The surface this minibinder covers is a patch of exposed strands on a DUF6957 family protein from the Pseudomonas aeruginosa group. Phenylalanines and isoleucines make much of it greasy, with polar side chains alongside and the start of the target chain at one edge. All structures and outcomes here come from computer prediction, and none has been measured in an experiment.

Target sequence: MEITIVNSKGLSSVDEALKYCEEQSFTKPFCVVQDWQVFEDKNQDIRNDKDIQPYALHARKILYESSSGGGRQTRTIAGVYLVSGPNPFTFETKDTVYILVGAGEIFYFS

Starting binder: SEFRRRTTEKLKEILEEPNLEKMIEMVNNSDDVKKVFAELGIEGFLTMTKQELRSEIRRAIAFLLN

Modelled complex:
Amino acid sequence: MEITIVNSKGLSSVDEALKYCEEQSFTKPFCVVQDWQVFEDKNQDIRNDKDIQPYALHARKILYESSSGGGRQTRTIAGVYLVSGPNPFTFETKDTVYILVGAGEIFYFS
Amino acid sequence: SEFRRRTTEKLKEILEEPNLEKMIEMVNNSDDVKKVFAELGIEGFLTMTKQELRSEIRRAIAFLLN
Repeated sequence: MEITIVNSKGLSSVDEALKYCEEQSFTKPFCVVQDWQVFEDKNQDIRNDKDIQPYALHARKILYESSSGGGRQTRTIAGVYLVSGPNPFTFETKDTVYILVGAGEIFYFS
Repeated sequence: SEFRRRTTEKLKEILEEPNLEKMIEMVNNSDDVKKVFAELGIEGFLTMTKQELRSEIRRAIAFLLN
């Protein structure tokens, strides 16, 4: 197994992320996160689950969470699997749309 | 460091295991992996789903590579 690390960036600020979310009119809850890592594991055994993509998001900081009444929180998000692959700053799961802010890392497991 | 290298290789081995119960056993039998889990605040691996455990293992590898 080989691991490649790529540095990446999301949106510049929580305010930019909130404006983006407002413009998109998401029907799912959305969550703005910082200090994030994305994992692509093509060797992950998802062959038995067609709804899960080989991507996962970990983030150490929540800047905004729509389902909690819009307050900021400082909890960690761990082990969130994706329904769709990573976009430049948007990660969608079955339950939530995650908006990435600031610098982050993408880990490719091959 | 030797600890980081050895533990990263063990975590890669566990990540390749297709059976959840065997993955849990491999974690439980590795003091090195359990030390990393404790440092990261990873608890309750005995009751995790396969997806949850794989996610924590990937996070542990990322921690060791940084």

The binder's helix 4 makes most of the contact. Its R58, I61, A62 and L65 cover the target's F39, F107, F109, I3 and I5, while R54 and R58 form salt bridges to the target's D41. From helix 1, K12, L15 and E16 gather around the target's M1. Every edit is on the binder, and each round is compared with the current lead, initially this starting design.

Q: What does N19D + Q51N do?

A: The prediction is about level, so the lead stays. Loop position 19 has no lasting target contact in either form. In helix 4, Q51 rests against the target's Y81, whereas the shorter N51 hydrogen-bonds to the backbone of D45. Binder K12 and R58 lose hydrogen bonds to M1 and Q44, which may offset that gain.

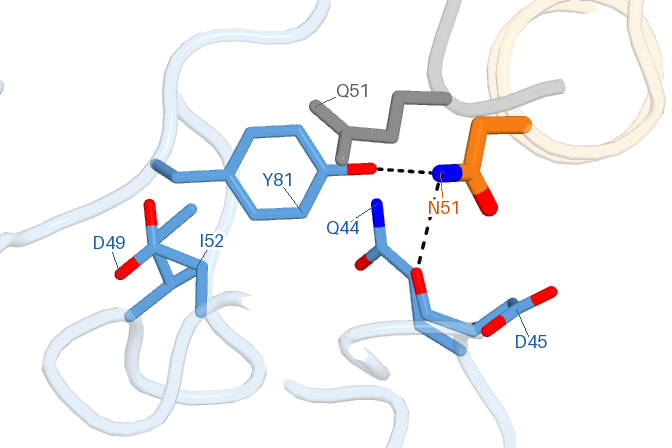
Q51N near target Q44, D45 and Y81, with the old side chain gray, the new one orange and target residues blue. Only one of the repeated predictions is pictured each time, with dashes for its possible hydrogen bonds; the text follows the consensus of the predictions, so the two can differ.

Q: How does A62P + L65F fare?

A: It comes out behind in the prediction, with no reliable placement on the target. In the lead, A62 sits against the target's F39 and F107, and L65 against I3 and I5. Proline may distort helix 4, since it lacks the backbone NH a helix needs, and phenylalanine may fit poorly in leucine's place.

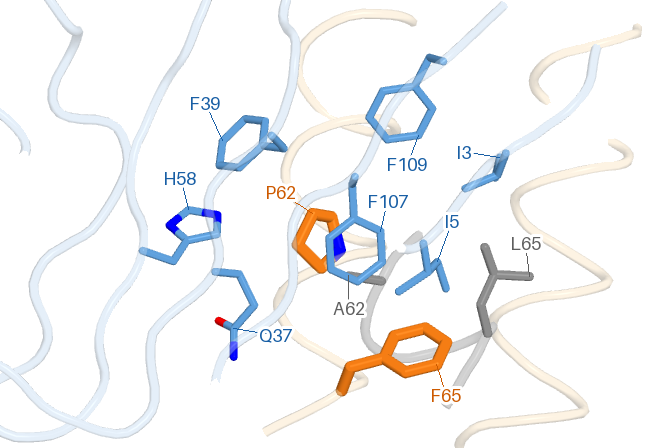
A62P + L65F with target I3, I5, F39 and F107.

Q: What about R54E + L65I?

A: This pair is inferior by the score, and its pose is uncertain. Binder R54 normally pairs with the target's D41, so glutamate would replace attraction with repulsion. Isoleucine keeps position 65 greasy, but branches close to the backbone and may meet I3 and I5 less comfortably.

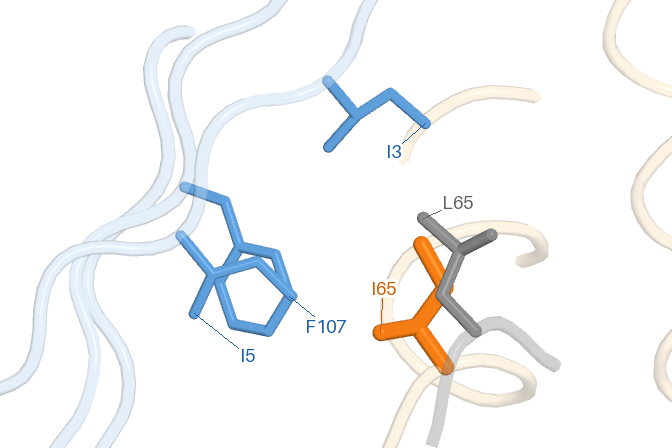
L65I beside target I3, I5 and F107.

Q: Next comes E16P + A62S. What happens?

A: The modelled interface deteriorates sharply, leaving no dependable pose. Proline could disrupt helix 1 where E16 touches the target's M1. Serine is nearly as small as alanine, but would bring a polar hydroxyl to the rings of F39 and F107. Either edit could be responsible.

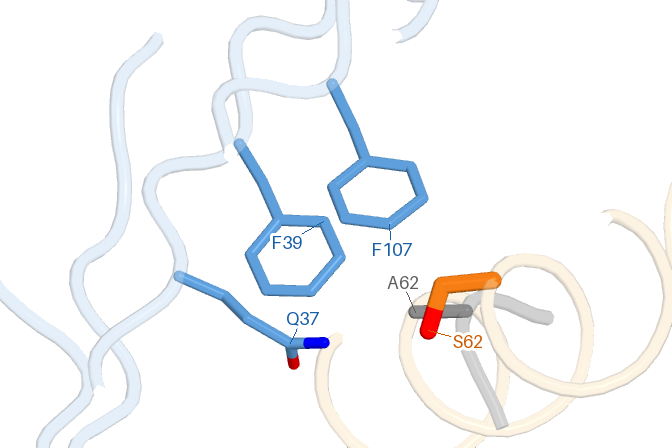
A62S with target Q37, F39 and F107.

Q: Where does L15W + N66Y land?

A: Far behind in the prediction, and the binder cannot be placed with confidence. L15 nestles against the target's M1 and F109, where tryptophan may be too bulky. The terminal N66 only grazes the target's Q37 and E105, so the old contacts say little about the tyrosine.

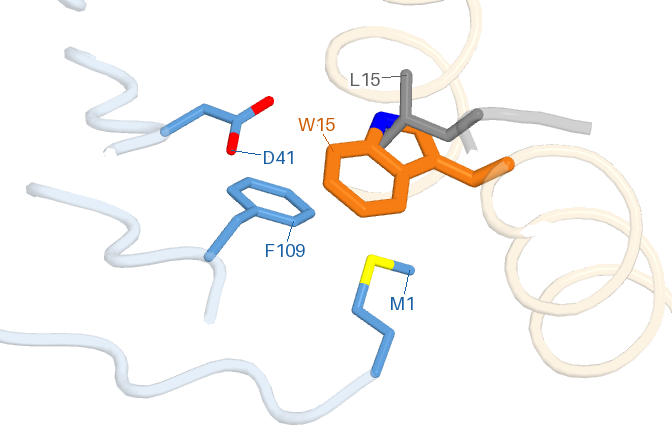
L15W near target M1, D41 and F109.

Q: What is the effect of E56M + I61S?

A: The design is much inferior by the score, with no trustworthy pose. E56 has no stable hold on the target, while I61 lies against its F109. The likelier problem is serine, which removes most of the hydrocarbon covering that ring.

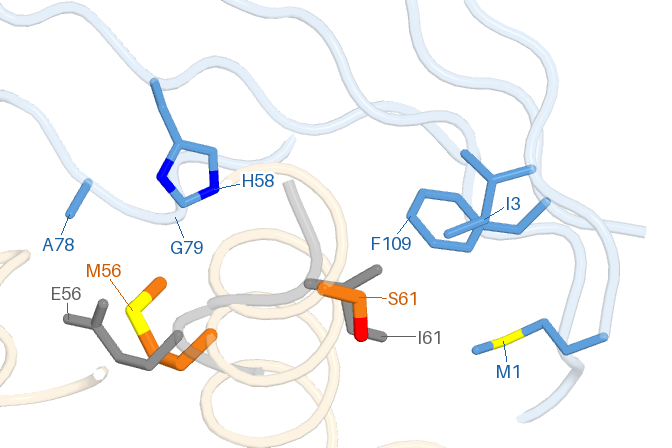
I61S + E56M with target M1, I3, H58 and F109.

Q: And R59I + I61W?

A: The modelled interface deteriorates badly, and the binding arrangement is unresolved. Isoleucine lacks the reach and hydrogen-bonding tip of R59, which leans on the target's H58. Tryptophan at 61 may crowd F109, although the two effects cannot be separated.

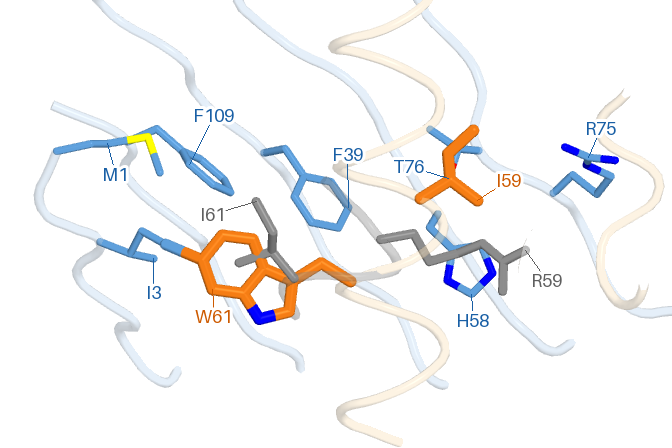
I61W + R59I with target F39, H58 and F109.

Q: How does A62V + L65M compare?

A: It comes out behind, again without a convincing predicted pose. Both replacements are hydrophobic, so shape is the likelier issue. Valine adds branches where A62 meets the target's F39 and F107, and flexible methionine may not reproduce leucine's fit against I3 and I5.

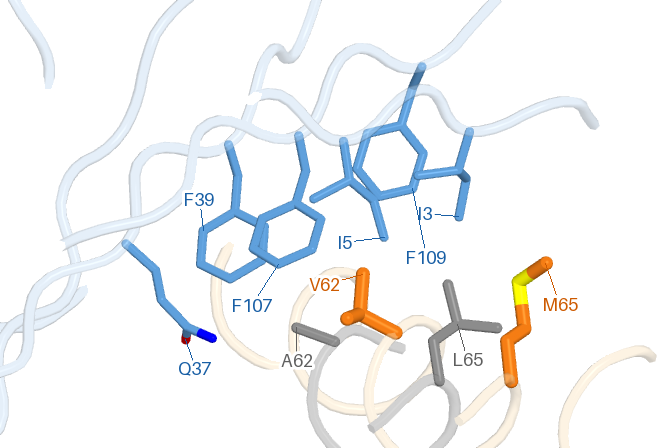
A62V + L65M beside target I3, I5, F39 and F107.

Q: What follows from E16K + S55A?

A: The score is essentially unchanged, and the starting design remains the lead. K16 touches the target's M1 as glutamate does, suggesting that charge matters little there. S55 hydrogen-bonds to the target's H58 and the backbone of G79, while alanine only brushes H58. Binder K12 and R58 also lose hydrogen bonds to M1 and Q44, so these polar links appear dispensable.

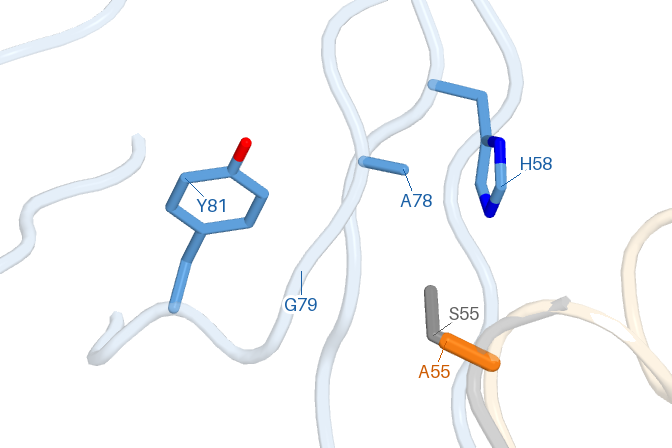
S55A with target H58, G79 and Y81.

Q: What does Q51N + R58M bring?

A: The modelled interface improves greatly, and both edits enter the current lead. R58 lies across the target's F39 and F109 while bonding to D41, Q44 and Y81. Methionine gives up those polar bonds but still covers both rings and touches D41. Binder N51 leaves Y81 for Q44 and D45, bonding to the latter's backbone. Binder R59 gains contact with F39 and a hydrogen bond to H58, although K12 and L65 lose some contact.

Since Q51N was part of a level result earlier, R58M is the likelier driver. An uncharged, flexible chain plausibly suits this aromatic patch better than a partly buried charge.

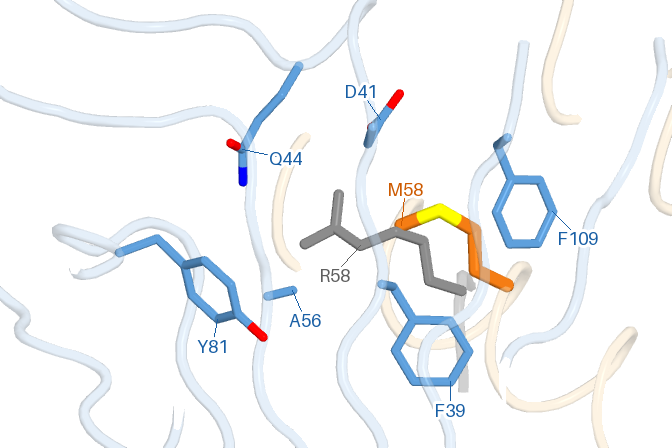
R58M among target F39, D41, Y81 and F109.

Q: With that lead, how does E16D + M58T do?

A: It falls far behind in the prediction. Either acid at 16 only skims the target's M1. Threonine at 58 keeps F109 but loses methionine's contacts with F39 and D41, suggesting that this position needs a longer side chain to span the patch.

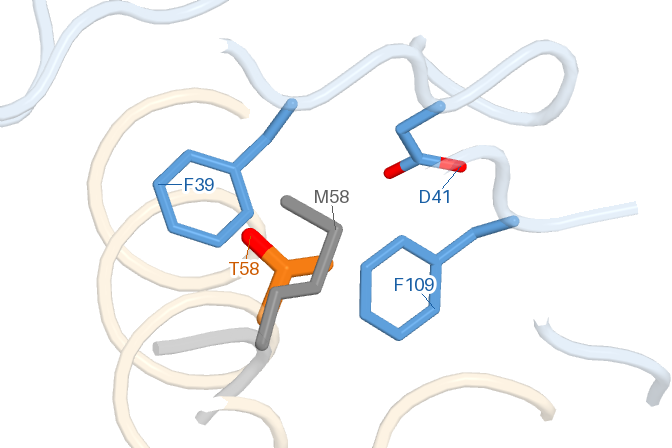
M58T with target F39, D41 and F109.

Q: What happens with E56P + A62Q?

A: The result is markedly inferior by the score. Proline loses E56's faint touch on the target's H58 and may kink helix 4. Glutamine at 62 keeps F39 and F107 and adds Q37, and the binder gains contacts at M1 and I3. However, R59 leaves F39, perhaps because the larger, polar residue at 62 disturbs the fit.

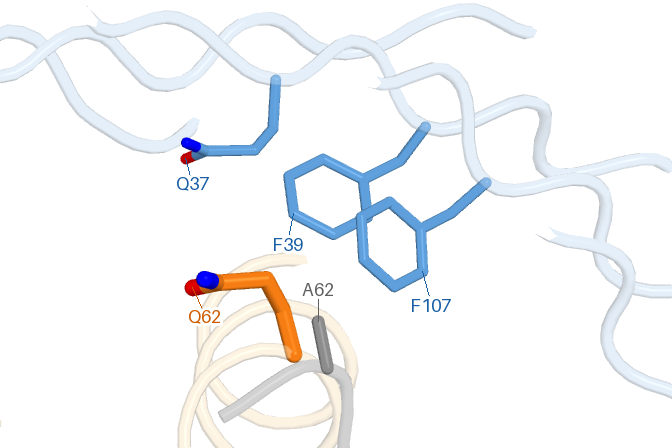
A62Q against target Q37, F39 and F107.

Q: How about E52Y + I61T?

A: The prediction hardly moves, and neither edit is kept. Tyrosine reaches the target's A78, where E52 has no regular partner, while binder R54 loses a contact with N43. Threonine still meets F109. Unlike serine or tryptophan, it resembles isoleucine in its branching, which may explain why it is tolerated.

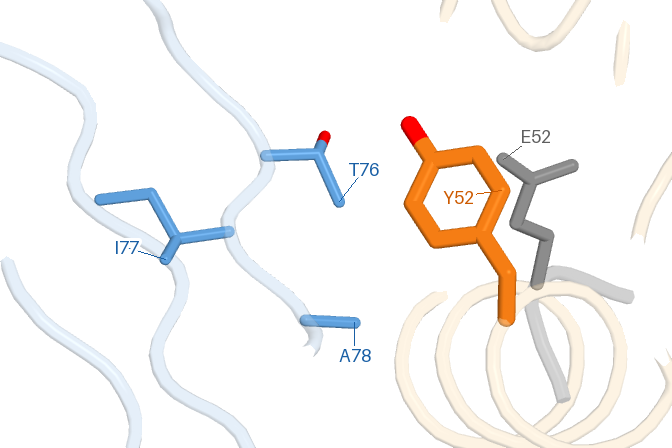
E52Y near target T76, I77 and A78.

Q: What comes of K12L + L15I in helix 1?

A: The modelled interface deteriorates. Leucine at 12 touches the target's M1 as lysine does. Isoleucine at 15 also keeps M1 but no longer reaches F109, hinting that leucine's shape helps bridge the two.

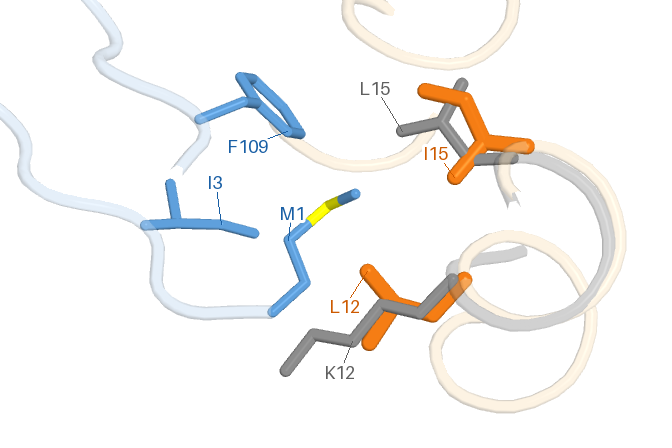
K12L + L15I with target M1, I3 and F109.

Q: And if the pair is K12L + R54K?

A: It comes out well behind in the prediction. L12 touches the target's M1 and I3. K54 preserves the salt bridge to D41 and trades contact with N43 for a hydrogen bond to Q44. Meanwhile, binder N51 loses Q44 and its bond to the D45 backbone, and moves to Y81. Positive charge alone may not be enough at 54, though K12L, present in both of these setbacks, could share the blame.

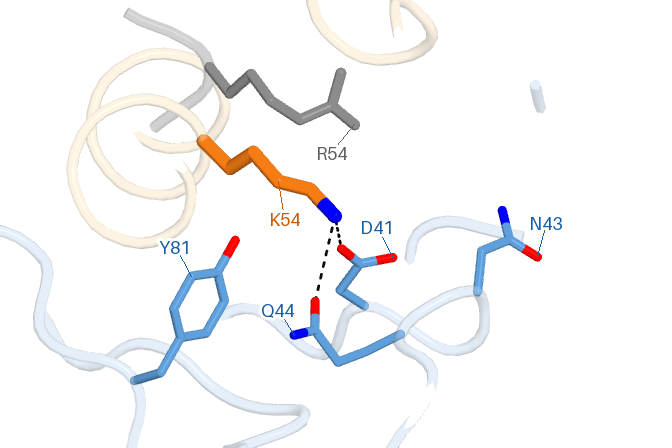
R54K with target D41, N43, Q44 and Y81.

Q: Where does E56Q + A62Q leave things?

A: Far inferior by the score. Q56 grazes the target's H58 just as glutamate does. Q62 again adds Q37 to its contacts with F39 and F107, and binder R59 again loses F39. Seeing this without a proline strengthens the inference that glutamine is a poor fit at 62.

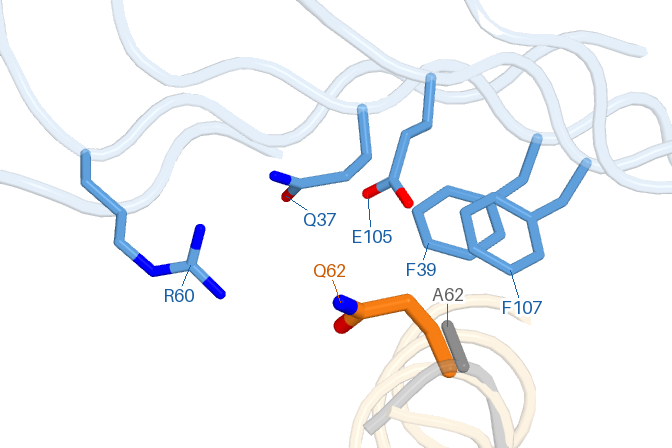
A62Q with target Q37, F39, E105 and F107.

Q: What is the outcome of L46K + S55A?

A: The design comes out ahead in the prediction and becomes the current lead, carrying both edits. Loop position 46 has no persistent target contact before or after. Position 55 gives up its hydrogen bond to the target's H58 and lightly touches A56. The pose shifts, and binder N51 leaves Q44 and D45 to lie against I52 and hydrogen-bond to the backbones of the target's D51 and Q53.

That new loop contact may explain the gain. Neither edit can take sole credit, especially as S55A was part of a level result on the starting design.

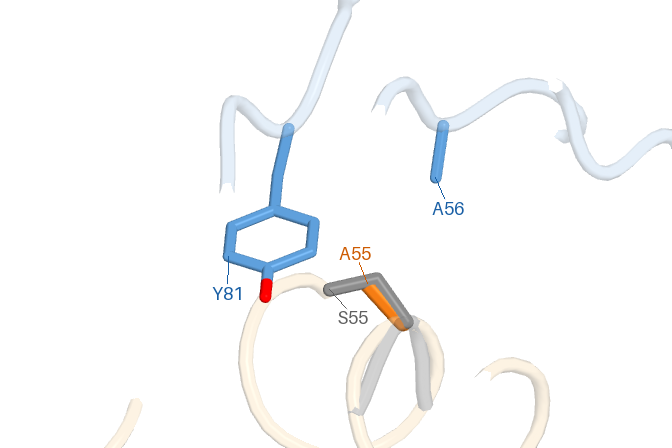
S55A near target A56 and Y81, with the old binder laid onto the new pose.

Q: How does R54Q + A55H perform?

A: The modelled interface deteriorates severely as the pose moves. Neutral Q54 loses arginine's salt bridge to the target's D41 and its contact with I52. H55 presses against A56 and binder L65 regains I5, but binder R59 ends up near the target's R75. The lost attraction and this new repulsion both plausibly contribute.

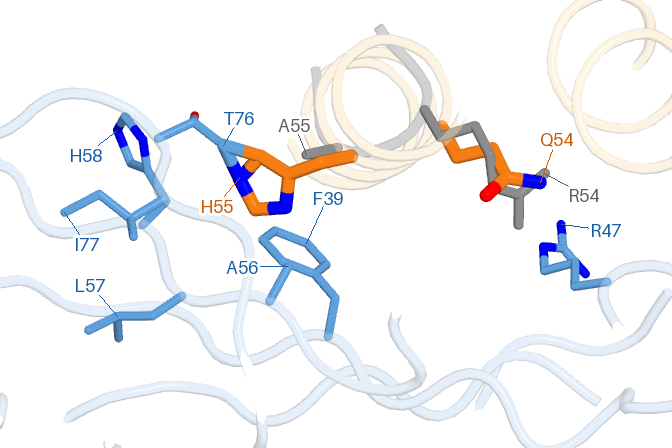
A55H + R54Q with target F39, A56 and H58.

Q: What does N51Q + A55Q do?

A: It is inferior by the score. Binder Q51 rests on the target's Q44, giving up asparagine's backbone bonds to D51 and Q53. Q55 leans on A56, and in the shifted pose binder R54 loses I52 and R59 loses F39. The longer side chains may not suit the lead's approach to the target loop.

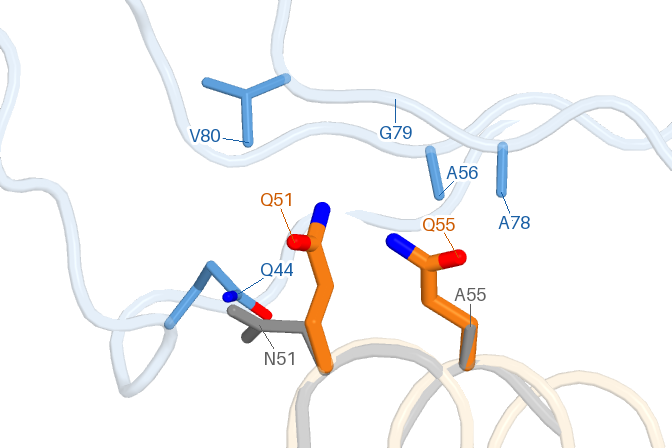
N51Q + A55Q near target Q44, A56 and G79, with the old binder laid onto the new pose.

The best design overall carries L46K + Q51N + S55A + R58M. It comes out far ahead of the start, with a confidently predicted interface.

Final binder: SEFRRRTTEKLKEILEEPNLEKMIEMVNNSDDVKKVFAELGIEGFKTMTKNELRAEIMRAIAFLLN

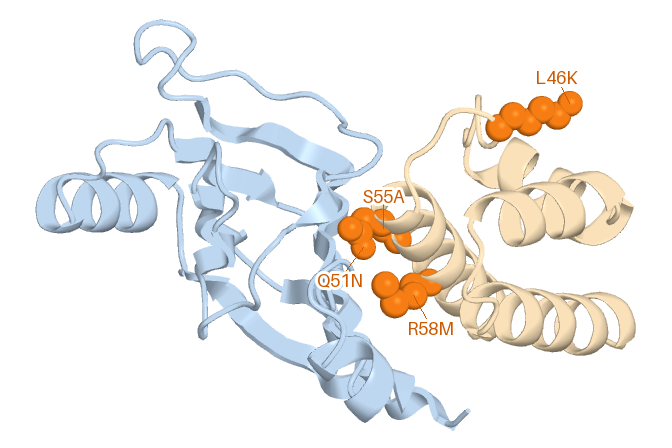
The final complex, with the target pale blue, the binder pale orange and side chains that differ from the start as orange spheres.

Because the edits came in pairs, the preferences at single positions are inferences. The predictions favor closely fitted hydrophobic cover for the target's F39, F107 and F109: a long, uncharged methionine at binder position 58, a small alanine at 62, and isoleucine or perhaps threonine at 61. Leucines at 15 and 65 extend that cover to the target's M1 and I3.

Around this core, the predictions favor R54 paired with the target's D41, R59 lying against F39 and H58, and N51 bonding to the backbone of the target's D51 and Q53, with a small residue at 55. They argue against prolines in the contacting helices, bulky aromatics at 15, 61 or 65, a short side chain at 58, and anything larger or more polar than alanine at 62.